The antibody fragment considered here covers a mostly loop-built patch of a type VI secretion protein, where an aspartate and its polar neighbours lie alongside a hydrophobic stretch containing a tryptophan. Every structure is a computed model, and every effect on binding is predicted from those models, not measured.

Target: MGSPVSLKGHMHVCPKVDPGPRPHIGGPVISTQQSFVTVDGIPIATVGDTCICTGVPTNDGIASGSTIANINGKSIARQGDPCDHGGKLTQGVPWLTFE

Starting antibody: VH: DVQLQESGPGLVKPSQSLSLTCTVTGYDSKSIYAWNWIRQFPGNKLEWMGYIINFSRTIYNPSLKSRISITRDTSKNQFFLQLNSVTTEDTATYYCAITKLNFLYWGQGTLVTVSA VL: DIVLTQSPTIMSVSPGEKVTLTCSASSSVSTYNMYWYQQKPGSSPKVWIYSTSNLYSGVPARFSGSGSGTSYSLTISSMEAEDAASYFCLQTNSHPYTFGGGTKLELK

Folding the sequences together gives this model.
Amino acid sequence: MGSPVSLKGHMHVCPKVDPGPRPHIGGPVISTQQSFVTVDGIPIATVGDTCICTGVPTNDGIASGSTIANINGKSIARQGDPCDHGGKLTQGVPWLTFE
Amino acid sequence: DVQLQESGPGLVKPSQSLSLTCTVTGYDSKSIYAWNWIRQFPGNKLEWMGYIINFSRTIYNPSLKSRISITRDTSKNQFFLQLNSVTTEDTATYYCAITKLNFLYWGQGTLVTVSA
Amino acid sequence: DIVLTQSPTIMSVSPGEKVTLTCSASSSVSTYNMYWYQQKPGSSPKVWIYSTSNLYSGVPARFSGSGSGTSYSLTISSMEAEDAASYFCLQTNSHPYTFGGGTKLELK
């Protein structure tokens, strides 16, 4: 039903490969647009938040999230939600879910 | 370090309501946690009863859904269990527990006996 | 509901023996969402192993956890007297959260 909410520090995978080849690989959510709604002190991620791709200097972003829940007008990001480079978030808080 | 303590009557009569309080310290009051009730029957079987998140969102075990209510006082370090229409089959040790990210941190438990 | 089955209900083991406790699930459980709790008489359950294979702080290195899908286990490489307790698996993959029936591990 709902998907587990992702937090700052939760991982994404990125399938993109730049010329060379330079795989993006993926990495954690490193920057969140808000810091007030937290789980055990760790900010909840929302659409537009920044994920690092450890294989390249270019960062990824969270592309879409919950259809029903938002913080400051930004949808809550969840495990399985897509990122801008075509990957997805791979971690979330299993007891905190939104559709 | 989080600490939880259950309190309430140890004896409840059949057909009445069981009401328990959990007092919690050592958590970040600005953060989201799951605030759980779990019970352990004679014979040691454990049953997750439900939890409350963000002071109003609740998820209950369907086996209890028509009888259970979990609430939290937004101004206090407490959350509450109410179980209606109890029978002797509700005799158990009741635990409150907080979920911090991944795991349950349990209180000490309180025995509630349902008997005439 | 996901039913977790732990058998046998009671297991008697001699000191120094290897112990394997099993937890079978009625449907697939993510390894992230499988937990083991230890309980001694008169005490509340304590998290012992989280996310299948991670030992909680202070748990002796003789303990390990493994599994995937519907089959999970907790292993003690060499039984010690202090390991005598009841062990419960817990899944948080789906609501309602469910515990196994437990295995009481006794020292022979």
């Amino acid at each position: 039903m709902g998907s587990p909410v992702s937090l700052k520090g939760h991982m994404h995978v990125c399938p993109k490969v730049d010329p060379g080849p330079r795989p993006h690989i993926g990495g954690p959510v490193i920057s969140t647009q808000q810091s007030f709604v937290t789980v055990d002190g760790i900010p909840i991620a929302t659409v537009g938040d920044t994920c690092i791709c450890t294989g390249v200097p270019t960062n990824d972003g969270i592309a879409s999230g919950s259809t029903i829940a938002n913080i400051n007008g930004k949808s809550i990001a969840r495990q399985g939600d897509p990122c801008d480079h075509g990957g997805k978030l791979t971690q979330g808080v299993p007891w905190l879910t939104f559709e | 370090d989080v600490q939880l303590q259950e309190s309430g009557p140890g004896l409840v009569k059949p057909s009445q309501s069981l009401s328990l309080t959990c007092t919690v310290t050592g958590y970040d009051s600005k953060s989201i946690y799951a605030w759980n009730w779990i019970r352990q029957f004679p014979g040691n079987k454990l049953e997750w009863m439900g939890y409350i998140i963000n002071f109003s969102r609740t998820i209950y075990n369907p086996s209890l859904k028509s009888r259970i209510s979990i609430t939290r006082d937004t101004s206090k370090n407490q959350f509450f269990l109410q179980l209606n229409s109890v029978t002797t089959e509700d005799t158990a040790t009741y635990y409150c527990a907080i979920t911090k990210l991944n795991f349950l941190y349990w209180g000490q438990g309180t025995l509630v006996t349902v008997s005439a | 509901d996901i039913v977790l089955t732990q058998s046998p209900t009671i297991m008697s083991v001699s000191p120094g023996e290897k112990v394997t406790l099993t937890c079978s699930a009625s449907s697939s459980v993510s390894t992230y969402n499988m937990y083991w709790y230890q309980q001694k008489p008169g005490s509340s359950p304590k998290v012992w192993i989280y996310s299948t294979s991670n030992l909680y702080s202070g748990v002796p290195a003789r303990f390990s956890g493994s599994g995937s899908g519907t089959s999970y286990s907790l292993t003690i490489s060499s039984m010690e007297a202090e390991d005598a307790a009841s062990y419960f698996c817990l899944q948080t993959n789906s609501h309602p959260y469910t515990f196994g029936g437990g295995t009481k591990l006794e020292l022979k």

Numbering runs sequentially along each chain and follows no antibody scheme. At the start, the heavy-chain loops gather around target D40 and W95. Each mutant is compared with the working design, meaning the best so far.

Heavy-chain A34G is predicted to be harmful. The alanine, in CDR-H1, rests its methyl group against target W95, and with glycine the antibody cannot be placed reliably. Removing the methyl probably leaves a gap beside the ring and loosens the backbone.

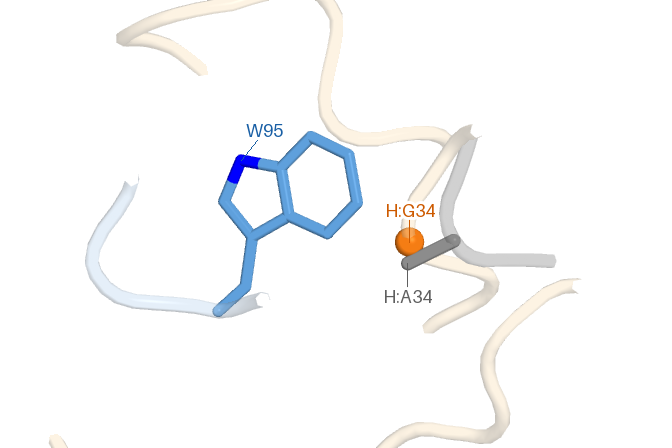
Heavy-chain A34G beside target W95, with the old side chain gray, the new one orange and the target's residues blue. In every panel, a dashed line is a polar contact in that particular model; the text goes by what most predictions agree on, which may be fewer bonds.

Predicted affinity is lower with heavy-chain S31T. This CDR-H1 serine hydrogen-bonds to target T38 and the backbone of G41 while lying against D40. The mutant yields no dependable binding arrangement. Threonine keeps the hydroxyl, so its extra methyl may be crowding a tight polar site.

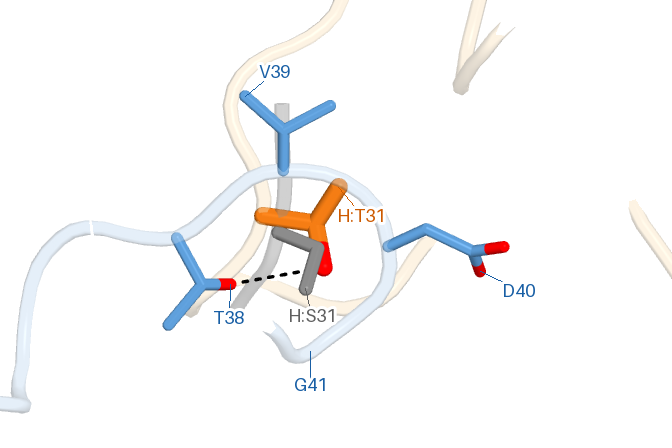
Heavy-chain S31T with target T38, V39, D40 and G41.

Heavy-chain R57H, in CDR-H2, is expected to hurt. Arginine reaches the backbone of target T97 with a hydrogen bond and leans on F98. Histidine is presumably too short to do the same, though the mutant's placement is too uncertain to show this.

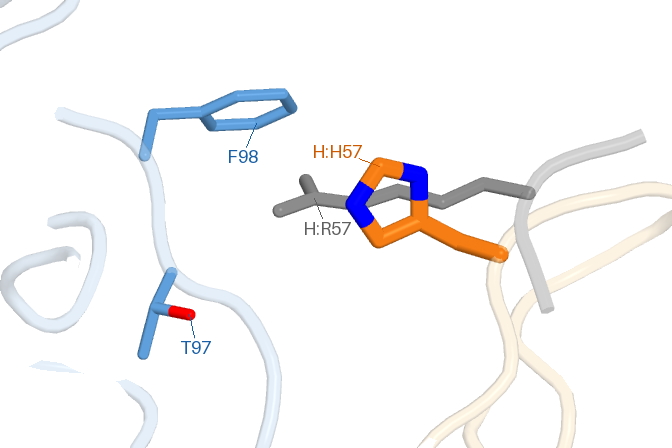
Heavy-chain R57H near target T97 and F98.

In CDR-H1, heavy-chain I32Y lowers predicted affinity. The isoleucine pairs its backbone with that of target T38 and nestles against W95 and L96. With tyrosine, no convincing complex emerges. A large ring may not fit this hydrophobic spot without disturbing the backbone pairing.

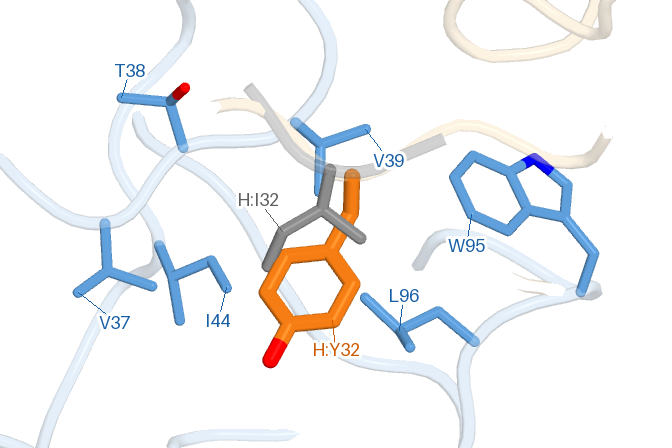
Heavy-chain I32Y among target residues including T38, W95 and L96.

Heavy-chain I53P is predicted to be harmful. From CDR-H2, this isoleucine also touches target W95 and L96, whereas the mutant has no well-defined position on the target. Proline offers less reach and restricts the backbone, and either could matter. The starting antibody remains the working design.

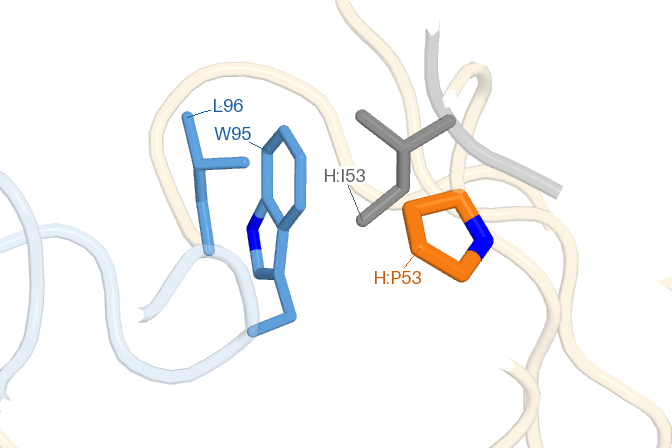
Heavy-chain I53P beside target W95 and L96.

Heavy-chain T99S, in CDR-H3, is expected to help. Serine sits against target W95 just as threonine did, but contacts appear elsewhere: light-chain Y32 meets target Q91, and light-chain T92 meets target P94. Shedding a methyl may let the antibody settle with its light chain closer. This mutant becomes the working design.

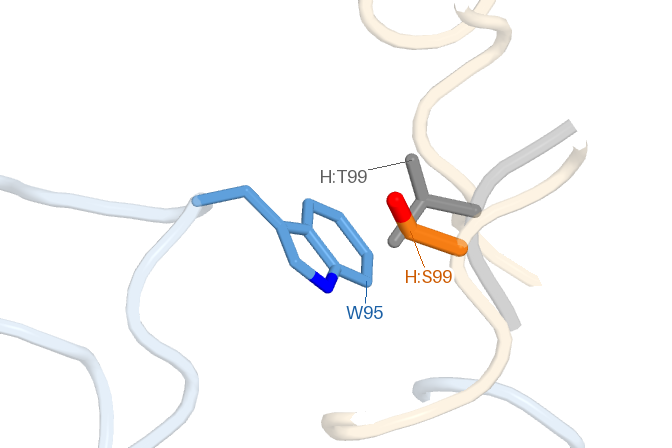
Heavy-chain T99S next to target W95.

With light-chain Y32N, predicted affinity is much lower. The CDR-L1 tyrosine lies against target Q91 and hydrogen-bonds to the backbone of G92. Asparagine leaves the complex poorly determined, probably because it has neither the ring's broad face nor its reach.

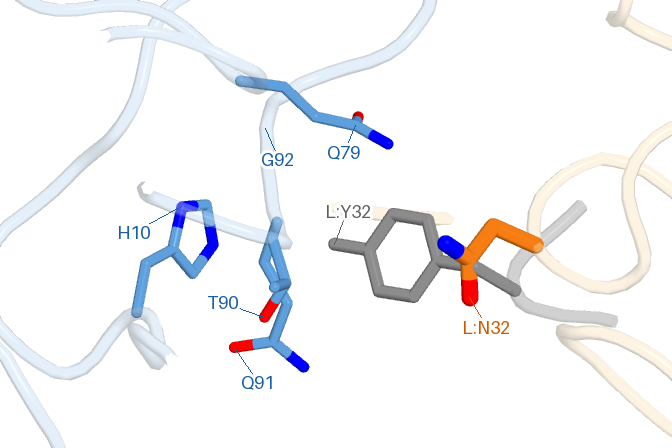
Light-chain Y32N with target H10, Q79, T90, Q91 and G92.

Heavy-chain R57Q is expected to hurt. In the working design, arginine still hydrogen-bonds to the backbone of target T97, while glutamine makes no consistent contact. Together with the histidine result, this suggests that being able to donate a hydrogen bond is insufficient without arginine's length or charge.

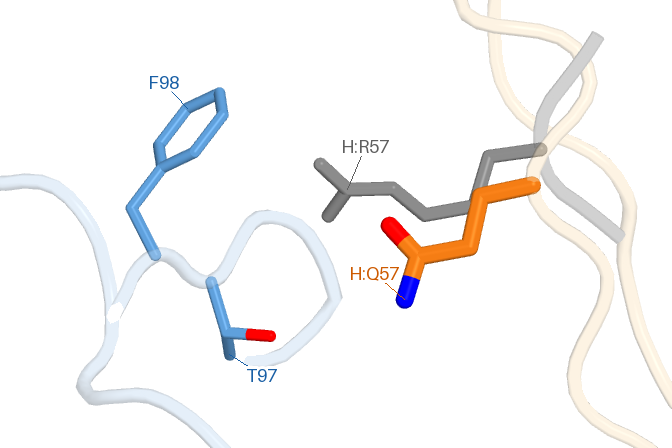
Heavy-chain R57Q near target T97 and F98.

Heavy-chain K100T is predicted to be very harmful. The CDR-H3 lysine lies alongside target D40, and the mutant cannot be positioned with any confidence. A short, branched, neutral residue would plausibly lose both that contact and a favourable charge near the carboxylate.

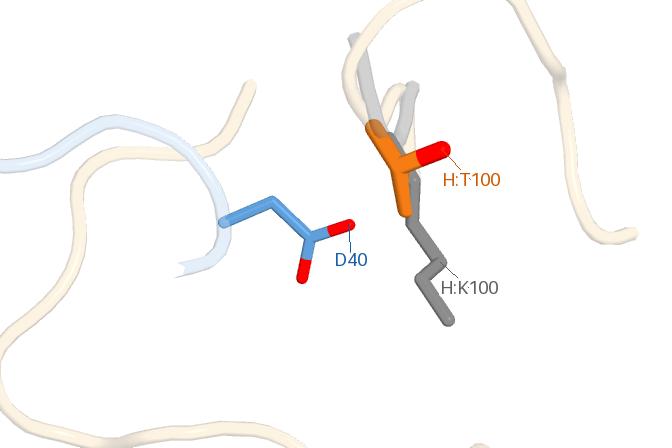
Heavy-chain K100T beside target D40.

Predicted affinity is higher with light-chain N33Y, in CDR-L1. Asparagine only grazes target P94. Tyrosine lies against Q79, G92 and P94, and hydrogen-bonds to Q79 and the G92 backbone. Its ring seems to fill unused space while bringing a hydroxyl to polar partners. The mutation joins heavy-chain T99S in the working design.

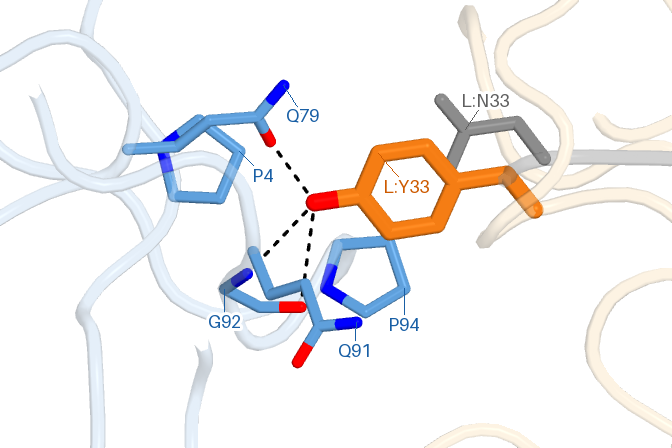
Light-chain N33Y among target residues including Q79, G92 and P94.

Heavy-chain S31R is expected to hurt badly. Arginine forms a salt bridge with target D40 but gives up serine's hydrogen bonds to T38 and G41. Heavy-chain Y33 also loses its hold on target D40, and heavy-chain L101 parts from target I42. As with threonine, the site appears to resist extra bulk, and the new charge pair does not compensate.

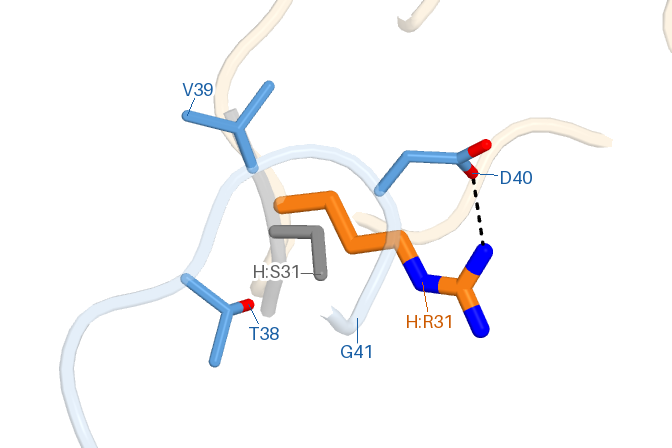
Heavy-chain S31R with target T38, V39, D40 and G41.

Heavy-chain S99P sharply lowers predicted affinity. Proline still touches target W95, but the antibody shifts and heavy-chain L101 loses contact with target D40. Since threonine, serine and proline all reach the tryptophan, what separates them is probably how they set the shape of CDR-H3.

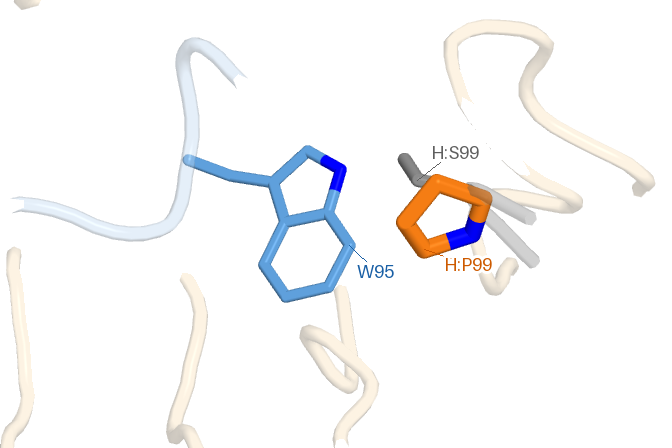
Heavy-chain S99P next to target W95.

Heavy-chain K100R is predicted to be harmless, with no clear gain. Arginine keeps lysine's contact with target D40 and adds a salt bridge. Set beside the threonine result, this suggests that either long, basic side chain serves. The working design keeps lysine.

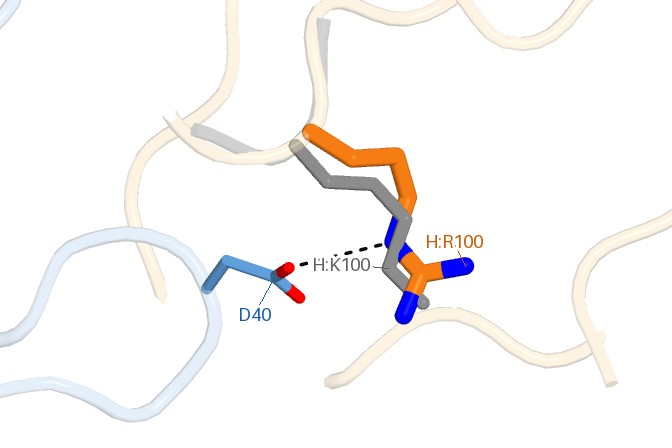
Heavy-chain K100R beside target D40.

Light-chain Y33S is predicted to be very harmful. It removes the ring that spans target Q79, G92 and P94, and no reliable complex results. Serine's hydroxyl is probably too close to its own backbone to replace tyrosine's, consistent with how little the short asparagine touched here.

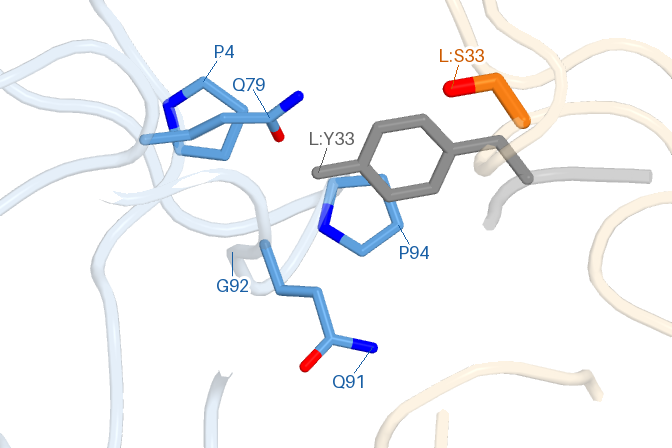
Light-chain Y33S among target residues including Q79, G92 and P94.

Light-chain S30N, in CDR-L1, is predicted to be helpful. Serine has no persistent contact with the target, and asparagine just brushes Q79 and T90. Such faint contacts do not really explain the gain. The mutation is kept.

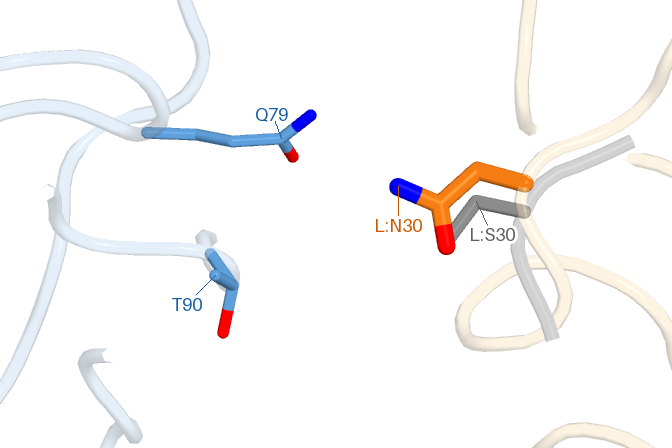
Light-chain S30N near target Q79 and T90.

The best design overall combines heavy-chain T99S with light-chain N33Y and S30N. Its predicted affinity is much higher than the starting antibody's, and its interface is modelled with confidence.

Final antibody: VH: DVQLQESGPGLVKPSQSLSLTCTVTGYDSKSIYAWNWIRQFPGNKLEWMGYIINFSRTIYNPSLKSRISITRDTSKNQFFLQLNSVTTEDTATYYCAISKLNFLYWGQGTLVTVSA VL: DIVLTQSPTIMSVSPGEKVTLTCSASSSVNTYYMYWYQQKPGSSPKVWIYSTSNLYSGVPARFSGSGSGTSYSLTISSMEAEDAASYFCLQTNSHPYTFGGGTKLELK

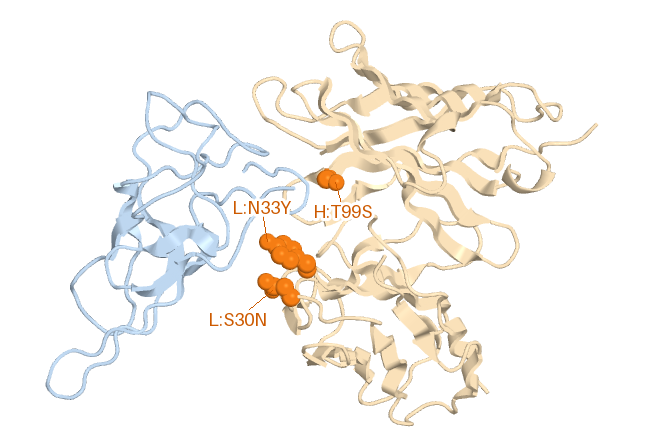
The whole final complex, with the target pale blue, the antibody pale orange and the side chains that differ from the start as orange spheres.

The predictions favour a binder that fits closely around target W95. Heavy-chain I32, A34 and I53 supply aliphatic surface, while heavy-chain Y51 both touches the tryptophan and hydrogen-bonds to its backbone. Heavy-chain position 99 does best with a small, unbranched serine, and position 57 with an arginine that reaches the target T97 backbone.

Around target D40, they favour a compact hydrogen-bonding serine at heavy-chain position 31 and a long, basic residue at 100, with heavy-chain Y33 and L101 left in contact. Along target Q79 and Q91 to P94, they favour tyrosines at light-chain positions 32 and 33 and, for less evident reasons, asparagine at 30. Light-chain T92 and Y97 also meet target P94, though neither was varied.

The changes to avoid, on these predictions, are extra bulk at heavy-chain 31 or 32, glycine or proline at the tested positions lining target W95, and shortening the basic residues or light-chain tyrosines that reach the target. An added salt bridge to target D40 brings no predicted gain in either mutant that forms one, so preserving the existing fit comes first.